# Editing a minibinder against a Bacillus thuringiensis PRD protein

The target was a PRD domain-containing protein from Bacillus thuringiensis.

Target sequence: MQYTEKVRLENLIKCEVVDPKAGELTLTFIGKLYKKYAYTLNSQKVQMLSTHMAIALTRILRKELIEQNFYEEIKTEIKSSPYLAEAKDEITWLSQKLGEEIPDHERAYLYLHYISLLQDINLRKEVTN

Starting design: MIFKLKSKNGENQTIIEQIIEVSEELEKELDKLLDAYNYAEEHGLDTVDEIKEAIKELVKLMP

Structure prediction before any mutation:
């Protein structure tokens, strides 16, 4: 169920910090994610992904730069993740729908949030005895 | 990998763990501001523009 994510994004659009196109695309992305993983998703991590994705897409559409850039600090760990291939596929889809290239540092942050979500799913599977 | 290296007992965290923790705290603050924004807008309060600016400033910190 996406009511919390949708309401937050609608509020962010209303206060003009999220572009409507970015918000709609983010909701579509999350809808695909729920269809793929269903009830295994951690709702708090989905909420984090949705918020940061919508904000990042808005920065890209507005040609804005993020104030904090930790790309060099995180890139090695992103590259070593077993979930990177899936993250790349999903972010490639996102870039195609957005109609814009996603800068490397924004893409790395999106990978970070997506990978964190997938790790949480698999950690819960490992805990089941 | 680094997403598994959660510090314990207050020891050093990786930069990725720090980013995730900061993001979690920023989301909590964002929800408070959005609740305040919606309340002020619904009731026609003069604070609505100040809250909107606070939300804009908070969003600048979100990676």
């Amino acid at each position: 169920m996406q009511y919390t994510e949708k309401v937050r994004l609608e509020n962010l659009i209303k206060c003009e910090v999220v572009d409507p196109k970015a918000g709609e695309l983010t909701l579509t992305f999350i809808g695909k994610l729920y269809k793929k993983y269903a009830y295994t998703l951690n709702s708090q991590k989905v909420q984090m992904l949705s918020t940061h994705m919508a904000i990042a897409l808005t920065r890209i559409l507005r040609k804005e730069l993020i104030e904090q850039n930790f790309y060099e600090e995180i890139k090695t760990e992103i590259k070593s993740s077993p979930y990177l291939a899936e993250a790349k596929d999903e972010i490639t889809w996102l870039s195609q729908k957005l109609g814009e290239e996603i800068p490397d540092h924004e893409r790395a942050y999106l990978y970070l949030h997506y990978i964190s979500l997938l790790q949480d799913i698999n950690l819960r599977k490992e805990v089941t005895n | 990998m680094i997403f598994k290296l959660k510090s314990k007992n207050g020891e050093n965290q990786t930069i990725i763990e720090q980013i995730i923790e900061v993001s979690e705290e920023l989301e909590k603050e964002l929800d408070k501001l959005l609740d305040a924004y919606n309340y002020a807008e619904e009731h026609g309060l003069d604070t609505v523009d100040e809250i909107k600016e606070a939300i804009k400033e908070l969003v600048k910190l979100m990676p």

Below, binder residues are spelled out (isoleucine 20), while three-letter names (Met48) always belong to the target.

The 63-residue binder laid its second helix across the target, from Phe70 and Leu112, past Met48, to Arg8, Leu12 and Lys14. Its third helix met Cys15, Glu16 and Val17, and its tail reached His52 and Ile55.

All structures and outcomes here were computed, with none measured in an assay. Each variant was compared with the working design, the best up to that point.

## Isoleucine 2 to leucine, methionine 62 to phenylalanine

Isoleucine 2, in the first helix, had no stable contact; methionine 62, in the tail, lay against His52 and Ile55. The pair was predicted to be neutral. Leucine reached Glu77 and phenylalanine added Thr51, but the backbone hydrogen bond to Arg59 disappeared, possibly offsetting those gains.

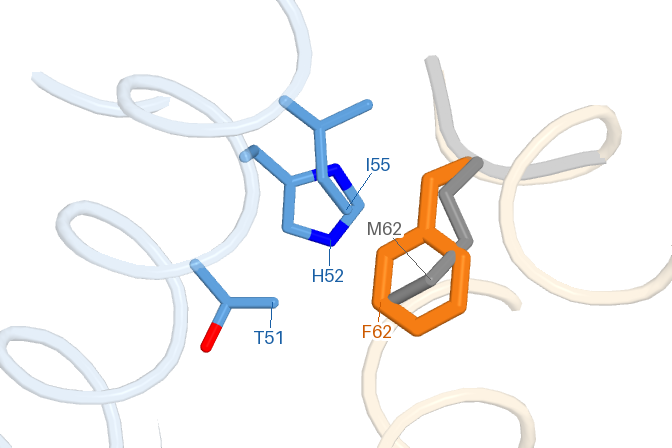
Methionine 62 to phenylalanine near Thr51, His52 and Ile55, with the old side chain gray, the new orange and target residues blue. Only one of the repeated predictions is pictured each time, with dashes for its possible hydrogen bonds; some don't hold up in repeat predictions, and the text doesn't count them.

## Isoleucine 20 to leucine, lysine 60 to glutamate

Isoleucine 20, in the second helix, touched Met48, Leu112 and Ser116; lysine 60, in the third, touched Glu67. Predicted affinity held steady. Leucine kept all three partners and added His113, suggesting that a similar hydrophobic side chain fitted here. Glutamate made no lasting contact.

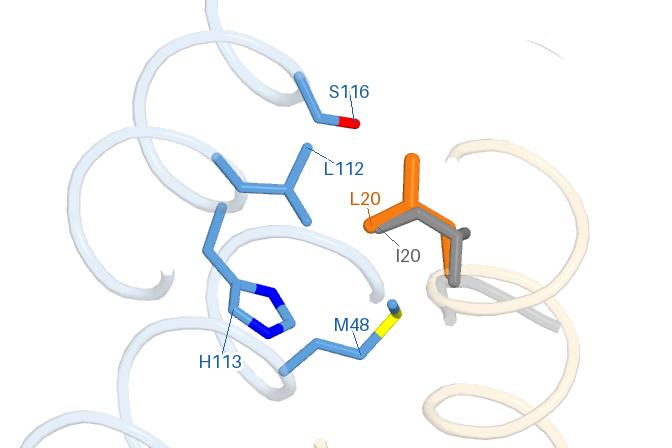
Isoleucine 20 to leucine beside Met48, Leu112, His113 and Ser116.

## Isoleucine 2 to lysine, tyrosine 37 to aspartate

Isoleucine 2 was free of the target, while tyrosine 37 rested on Lys14 and Cys15. Predicted affinity was essentially unchanged. Lysine reached Gln68, and aspartate formed a salt bridge with Lys14, perhaps compensating for the lost ring.

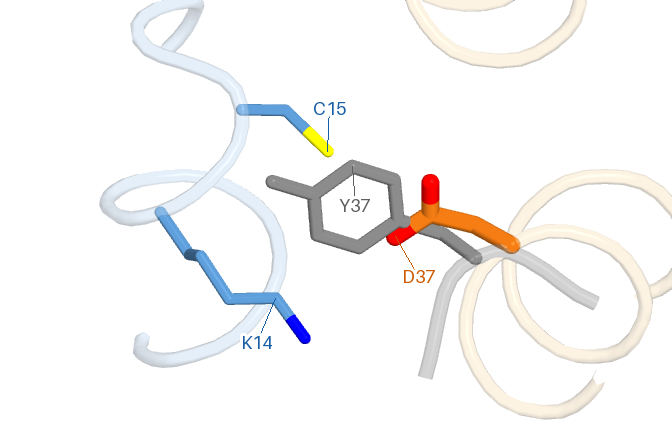
Tyrosine 37 to aspartate beside Lys14 and Cys15.

## Aspartate 31 to asparagine, lysine 52 to arginine

Aspartate 31 formed a salt bridge with Arg8, and lysine 52 another with Glu16. These edits were predicted to be neutral. Asparagine still hydrogen-bonded to Arg8; arginine kept only Cys15, but lysine 56 took over Glu16. Neighboring charges could apparently substitute for one another.

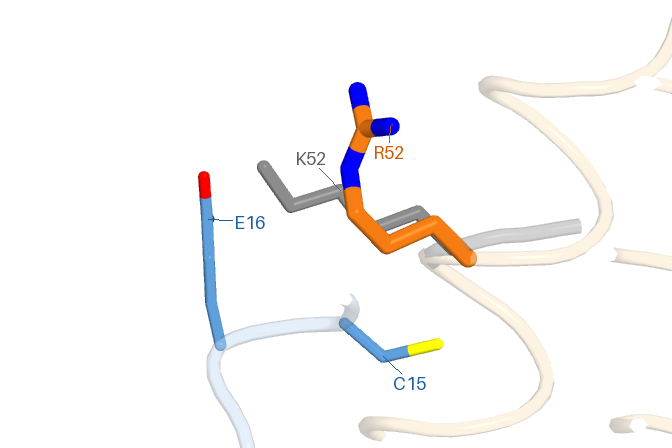
Lysine 52 to arginine near Cys15 and Glu16.

## Isoleucine 15 to lysine, isoleucine 16 to phenylalanine

Early in the second helix, isoleucine 15 touched Phe70 and Glu73, and isoleucine 16 touched Ile74, Glu77 and Leu112. The variant was a better predicted binder and became the working design.

Lysine added Ile74, while phenylalanine exchanged Ile74 for Ile78 and Ile115. The larger ring may have covered this hydrophobic patch more fully, though the two edits shared the credit.

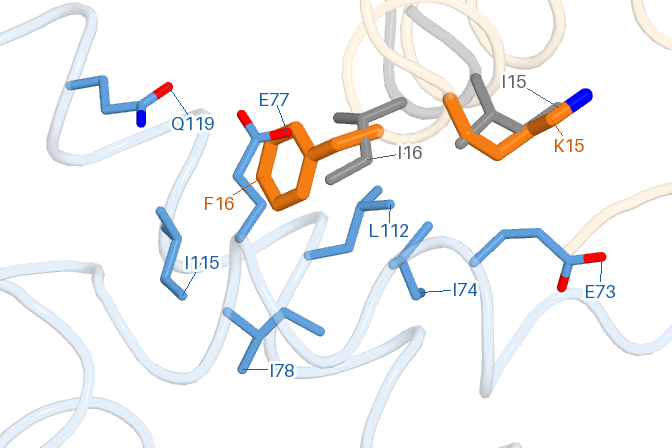
Isoleucine 15 to lysine and isoleucine 16 to phenylalanine among Glu73, Ile74, Ile78, Leu112 and Ile115.

## Methionine 1 to valine, serine 23 to aspartate

Methionine 1 grazed Gln68, and serine 23, midway along the second helix, touched Met48. Predicted affinity stayed level. Valine made no stable contact; aspartate met His52 and hydrogen-bonded to His113, which may only have repaid the cost of shielding its charge from water.

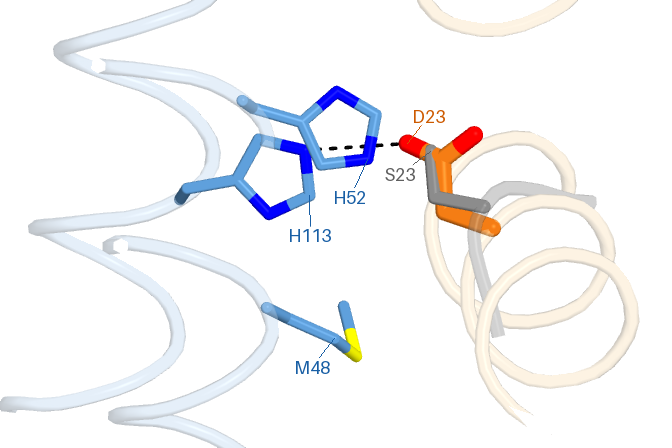
Serine 23 to aspartate near Met48, His52 and His113.

## Phenylalanine 16 to asparagine, glutamate 27 to leucine

Phenylalanine 16 contacted Glu77, Ile78, Leu112 and Ile115. Glutamate 27 paired with Arg8 and hydrogen-bonded to Gln47 and Thr51. The combination was predicted to be neutral.

Asparagine lost Ile78 and Ile115 but touched Ile74, while leucine lay against Arg8, Gln47, Met48 and Thr51. That packing, with new contacts to Tyr3, might have masked a loss at position 16.

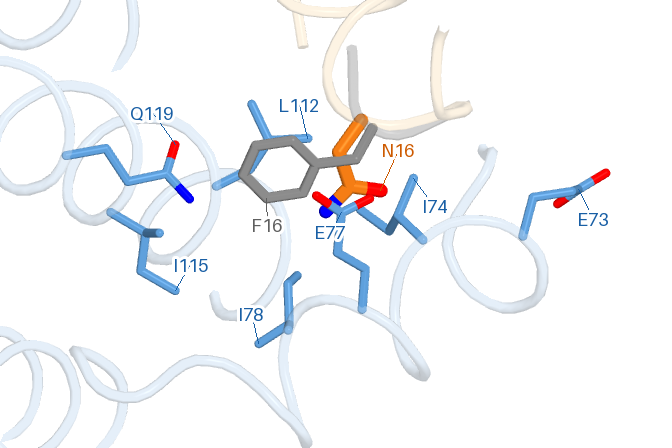
Phenylalanine 16 to asparagine near Ile74, Glu77, Ile78, Leu112 and Ile115.

## Isoleucine 20 to serine, leucine 61 to lysine

Isoleucine 20 sat against Met48, Leu112 and Ser116, whereas leucine 61 only brushed Glu67. Predicted affinity fell. Serine lost Leu112 and scarcely reached the other two, and lysine merely grazed Gln68. Lost hydrophobic packing at position 20 was the likelier cause.

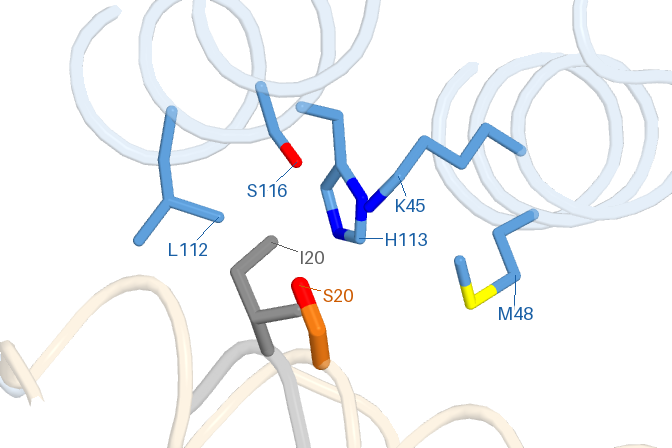
Isoleucine 20 to serine near Lys45, Met48, Leu112 and Ser116.

## Isoleucine 20 to glutamate, valine 59 to tyrosine

Isoleucine 20 covered Met48 and Leu112; valine 59, in the third helix, covered Val17 and Ile55. The variant was a poorer predicted binder. Glutamate bonded to Lys45 and Ser116, and tyrosine added Thr58, Arg59 and Glu64. These polar gains probably could not replace the packing at position 20, though tyrosine's bulk may also have hurt.

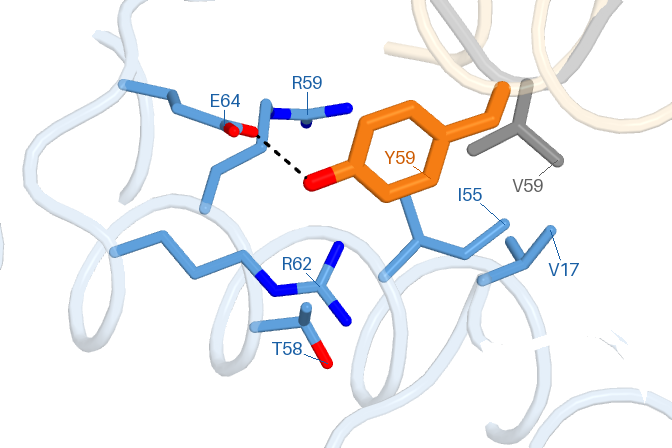
Valine 59 to tyrosine among Val17, Ile55, Thr58, Arg59 and Glu64.

## Isoleucine 2 to valine, glutamate 27 to glutamine

Isoleucine 2 had no regular partner, while glutamate 27 bonded to Arg8, Gln47 and Thr51. Predicted affinity was similar. Valine stayed free and glutamine touched only Met48, so glutamate's polar network seemed dispensable.

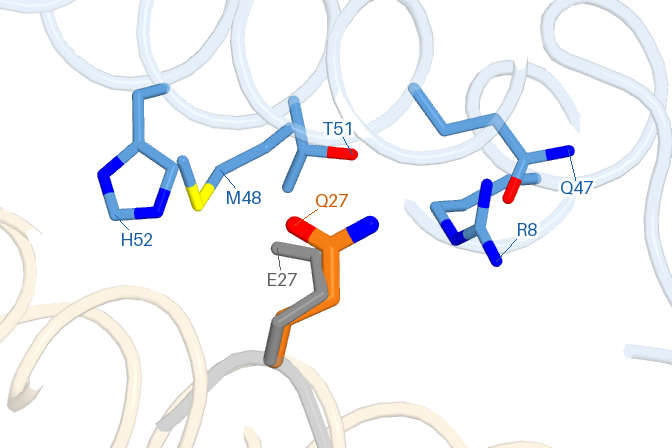
Glutamate 27 to glutamine near Arg8, Gln47, Met48 and Thr51.

## Leucine 34 to lysine, methionine 62 to tryptophan

Leucine 34, in the second helix, lay against Arg8 and Leu12, and methionine 62 against His52 and Ile55. Predicted affinity fell sharply. Lysine kept Leu12 but brought a positive charge close to Arg8, a plausible source of repulsion. Tryptophan retained methionine's contacts and added Thr51, although strain from its size could not be excluded.

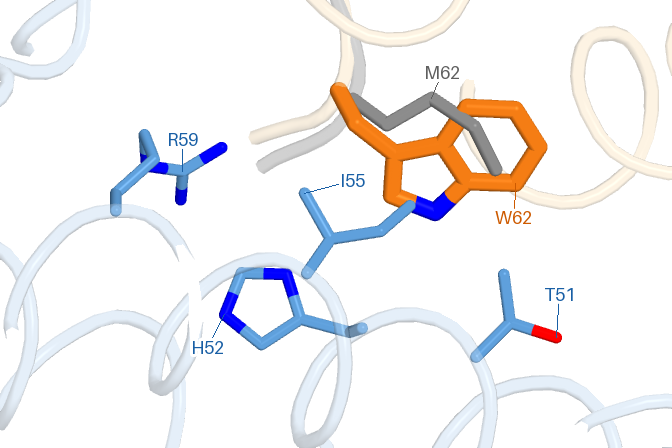
Methionine 62 to tryptophan beside Thr51, His52, Ile55 and Arg59.

## Phenylalanine 16 to arginine, glutamate 24 to phenylalanine

Phenylalanine 16 reached Ile78 and Ile115; glutamate 24 touched Met48 and formed a salt bridge with Lys45. The edits were predicted to weaken binding.

Arginine left both isoleucines and bonded to Glu77 and Gln119. The new phenylalanine touched Gln44 and Met48, without the salt bridge. Since asparagine had been tolerated at position 16, arginine's charge or the lost Lys45 pairing seemed likelier explanations than the missing ring alone.

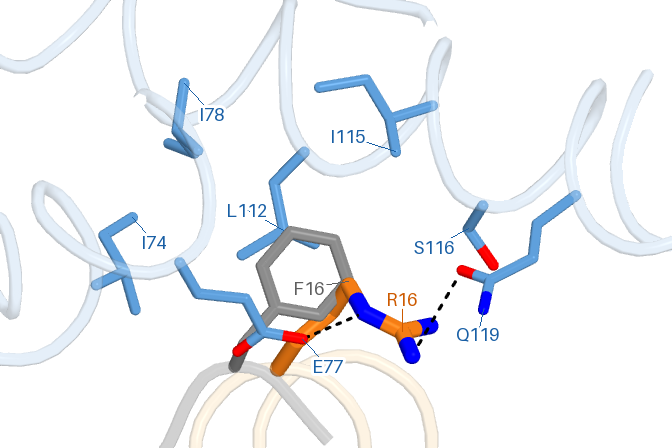
Phenylalanine 16 to arginine near Glu77, Ile78, Leu112, Ile115 and Gln119.

## Methionine 1 to phenylalanine, asparagine 38 to aspartate

Methionine 1 lightly touched Gln68, as asparagine 38 did Asn11 and Lys14. Predicted affinity hardly moved. Phenylalanine found no partner and aspartate hydrogen-bonded to Asn11, probably too peripheral a gain to matter.

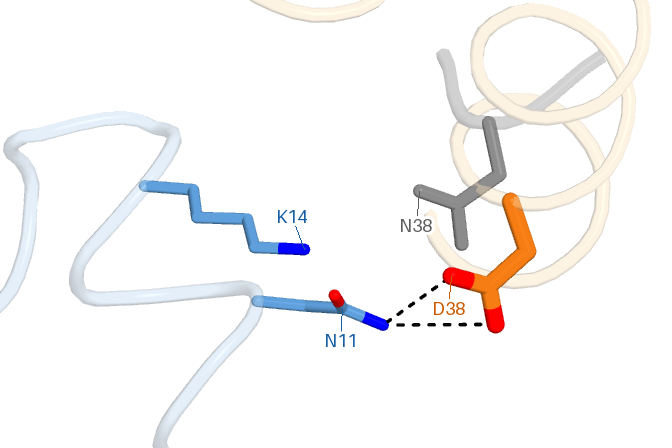
Asparagine 38 to aspartate beside Asn11 and Lys14.

## Isoleucine 2 to tyrosine, isoleucine 19 to valine

Isoleucine 2 had no firm contact; isoleucine 19, in the second helix, rested on Phe70 and Leu112. The pair was predicted to be neutral. Tyrosine skimmed Gln68, and valine, apparently still large enough, kept both hydrophobic partners.

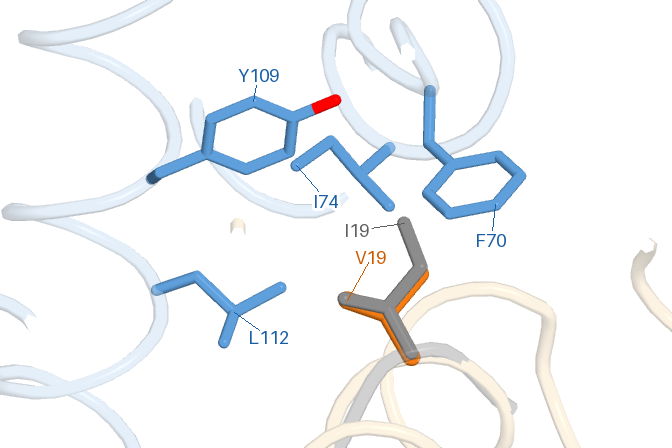
Isoleucine 19 to valine near Phe70, Ile74, Tyr109 and Leu112.

## Glutamate 27 to lysine, isoleucine 55 to valine

Glutamate 27 paired with Arg8, and isoleucine 55, in the third helix, touched Cys15 and Val17. Predicted affinity remained about the same. Valine kept both contacts. Lysine sat near Arg8 but hydrogen-bonded to Gln44 and Gln47, which may have balanced the repulsion.

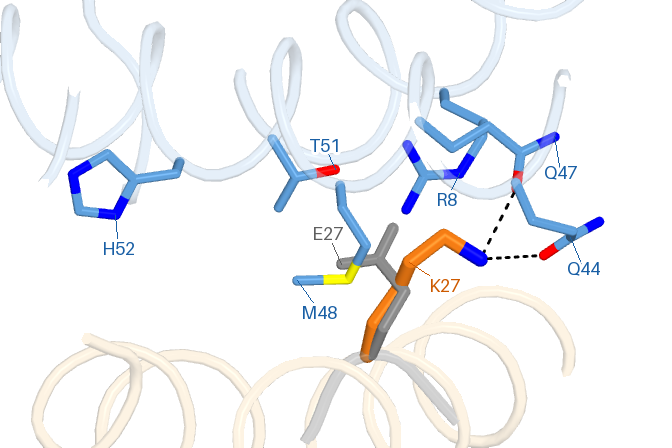
Glutamate 27 to lysine near Arg8, Gln44, Gln47 and Met48.

## Lysine 15 to isoleucine, aspartate 31 to serine

Lysine 15 touched Phe70, Glu73 and Ile74; aspartate 31 paired with Arg8. Predicted affinity showed no clear change. Isoleucine kept only Glu73, and serine hydrogen-bonded to Arg8. This reversal hinted that phenylalanine 16 had contributed more to the earlier gain, although the second edit clouded the comparison.

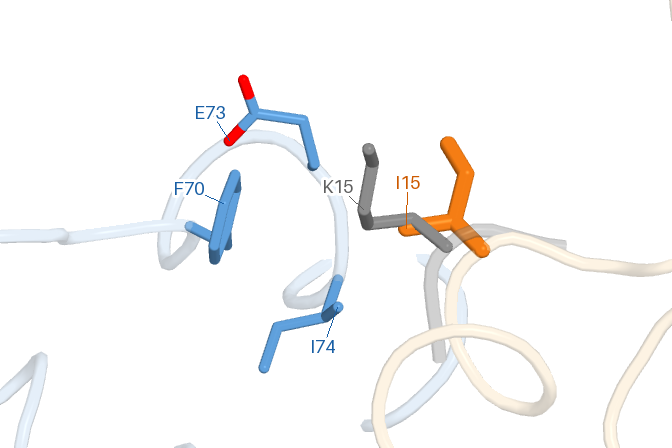
Lysine 15 to isoleucine beside Phe70, Glu73 and Ile74.

## Glutamate 11 to proline, glutamate 27 to aspartate

Glutamate 11 sat in a loop without stable target contact, while glutamate 27 bonded to Arg8, Gln47 and Thr51. Predicted affinity rose, and both edits entered the working design.

Aspartate kept the Arg8 salt bridge, added a backbone hydrogen bond with that residue and touched Met48. Proline made no contact but may have stiffened the loop; the two effects were not separated. Proline 63 also gained backbone hydrogen bonds to His52 and His113, but these had appeared in poorer variants too.

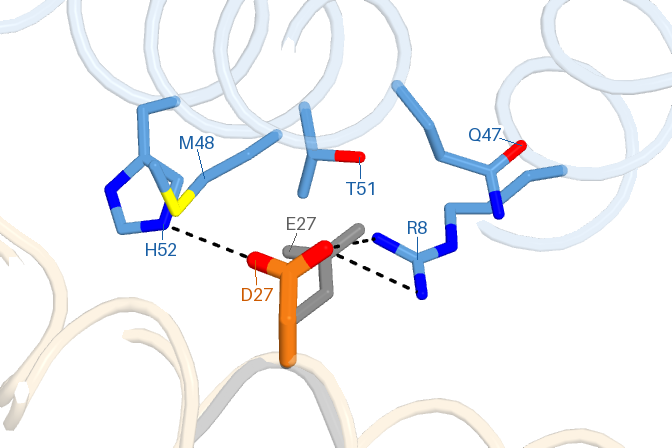
Glutamate 27 to aspartate near Arg8, Gln47, Met48 and Thr51.

## Glutamate 24 to alanine, leucine 30 to isoleucine

In the second helix, glutamate 24 paired with Lys45 and leucine 30 rested on Leu12. The combination was predicted to be deleterious. Alanine kept only Met48, and isoleucine touched Arg8 instead of Leu12. Either loss could have been responsible, though both variants that replaced glutamate 24 had now fared worse.

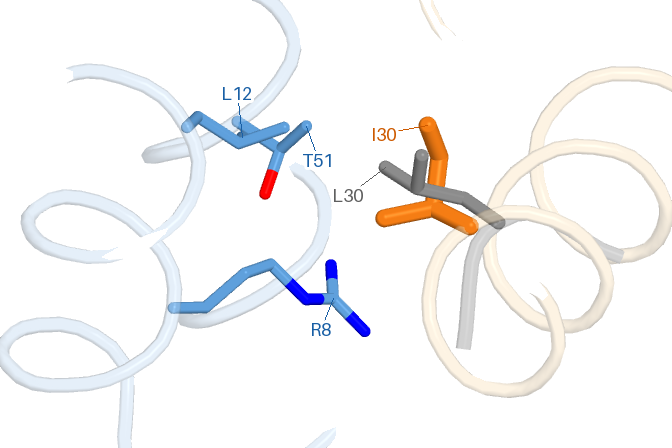
Leucine 30 to isoleucine near Arg8, Leu12 and Thr51.

## Methionine 1 to serine, methionine 62 to phenylalanine

Methionine 1 brushed Gln68; methionine 62 touched His52 and Ile55, with a backbone hydrogen bond to Arg59. Predicted affinity was higher, and both edits were kept.

Serine made no stable contact. Phenylalanine added Thr51 and, unlike in the first variant, preserved the Arg59 bond. That may explain the different outcome, but the companion edit and the surrounding sequence also differed.

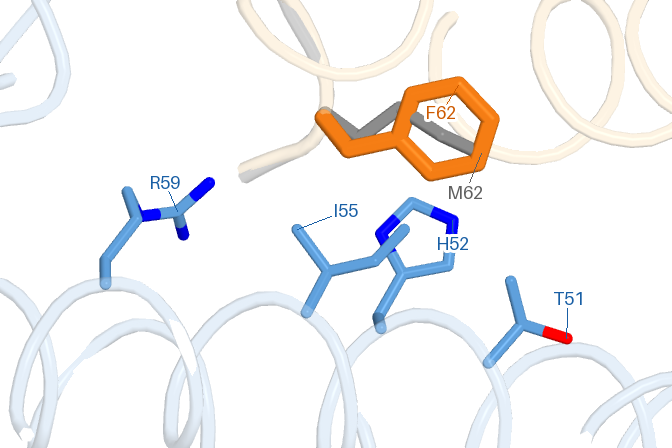
Methionine 62 to phenylalanine beside Thr51, His52, Ile55 and Arg59.

## The resulting design

This last working design was the best overall, a far better predicted binder than the start, with a confidently modelled interface. It carried serine 1, proline 11, lysine 15, phenylalanine 16, aspartate 27 and phenylalanine 62.

Final sequence: SIFKLKSKNGPNQTKFEQIIEVSEELDKELDKLLDAYNYAEEHGLDTVDEIKEAIKELVKLFP

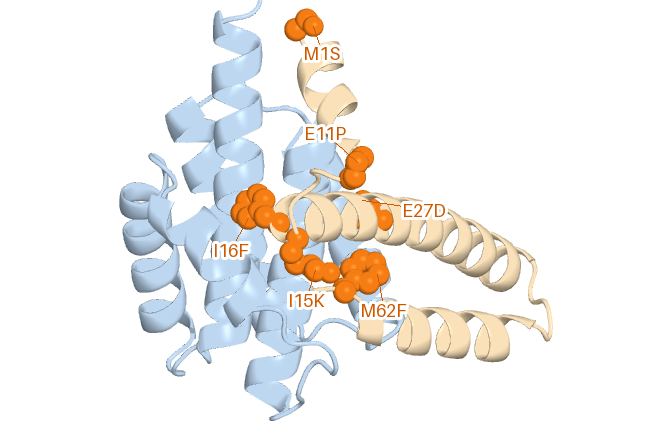
The final complex, with the target pale blue, the binder pale orange and side chains that differ from the start as orange spheres.

## What the predictions favor

Because edits came in pairs, these preferences are inferences. The predictions favored hydrophobic side chains around the target's Leu112: isoleucine or leucine at binder position 20, isoleucine or valine at 19, and probably phenylalanine at 16. At the tail, they favored phenylalanine 62 against Thr51, His52 and Ile55, with the Arg59 backbone bond intact.

Along the second helix, they favored glutamate 24 opposite Lys45 and leucines 30 and 34 on Leu12. Position 27 accepted varied chemistry, but the best design had aspartate facing Arg8, together with proline 11 in the loop. Position 31 tolerated small polar residues that still bonded to Arg8, and positions 2, 37 and 38 appeared permissive.

The changes to avoid, each seen in a poorer predicted binder, were serine or glutamate at 20, arginine at 16, loss of glutamate 24, isoleucine at 30, tyrosine at 59 and, above all, lysine 34 combined with tryptophan 62.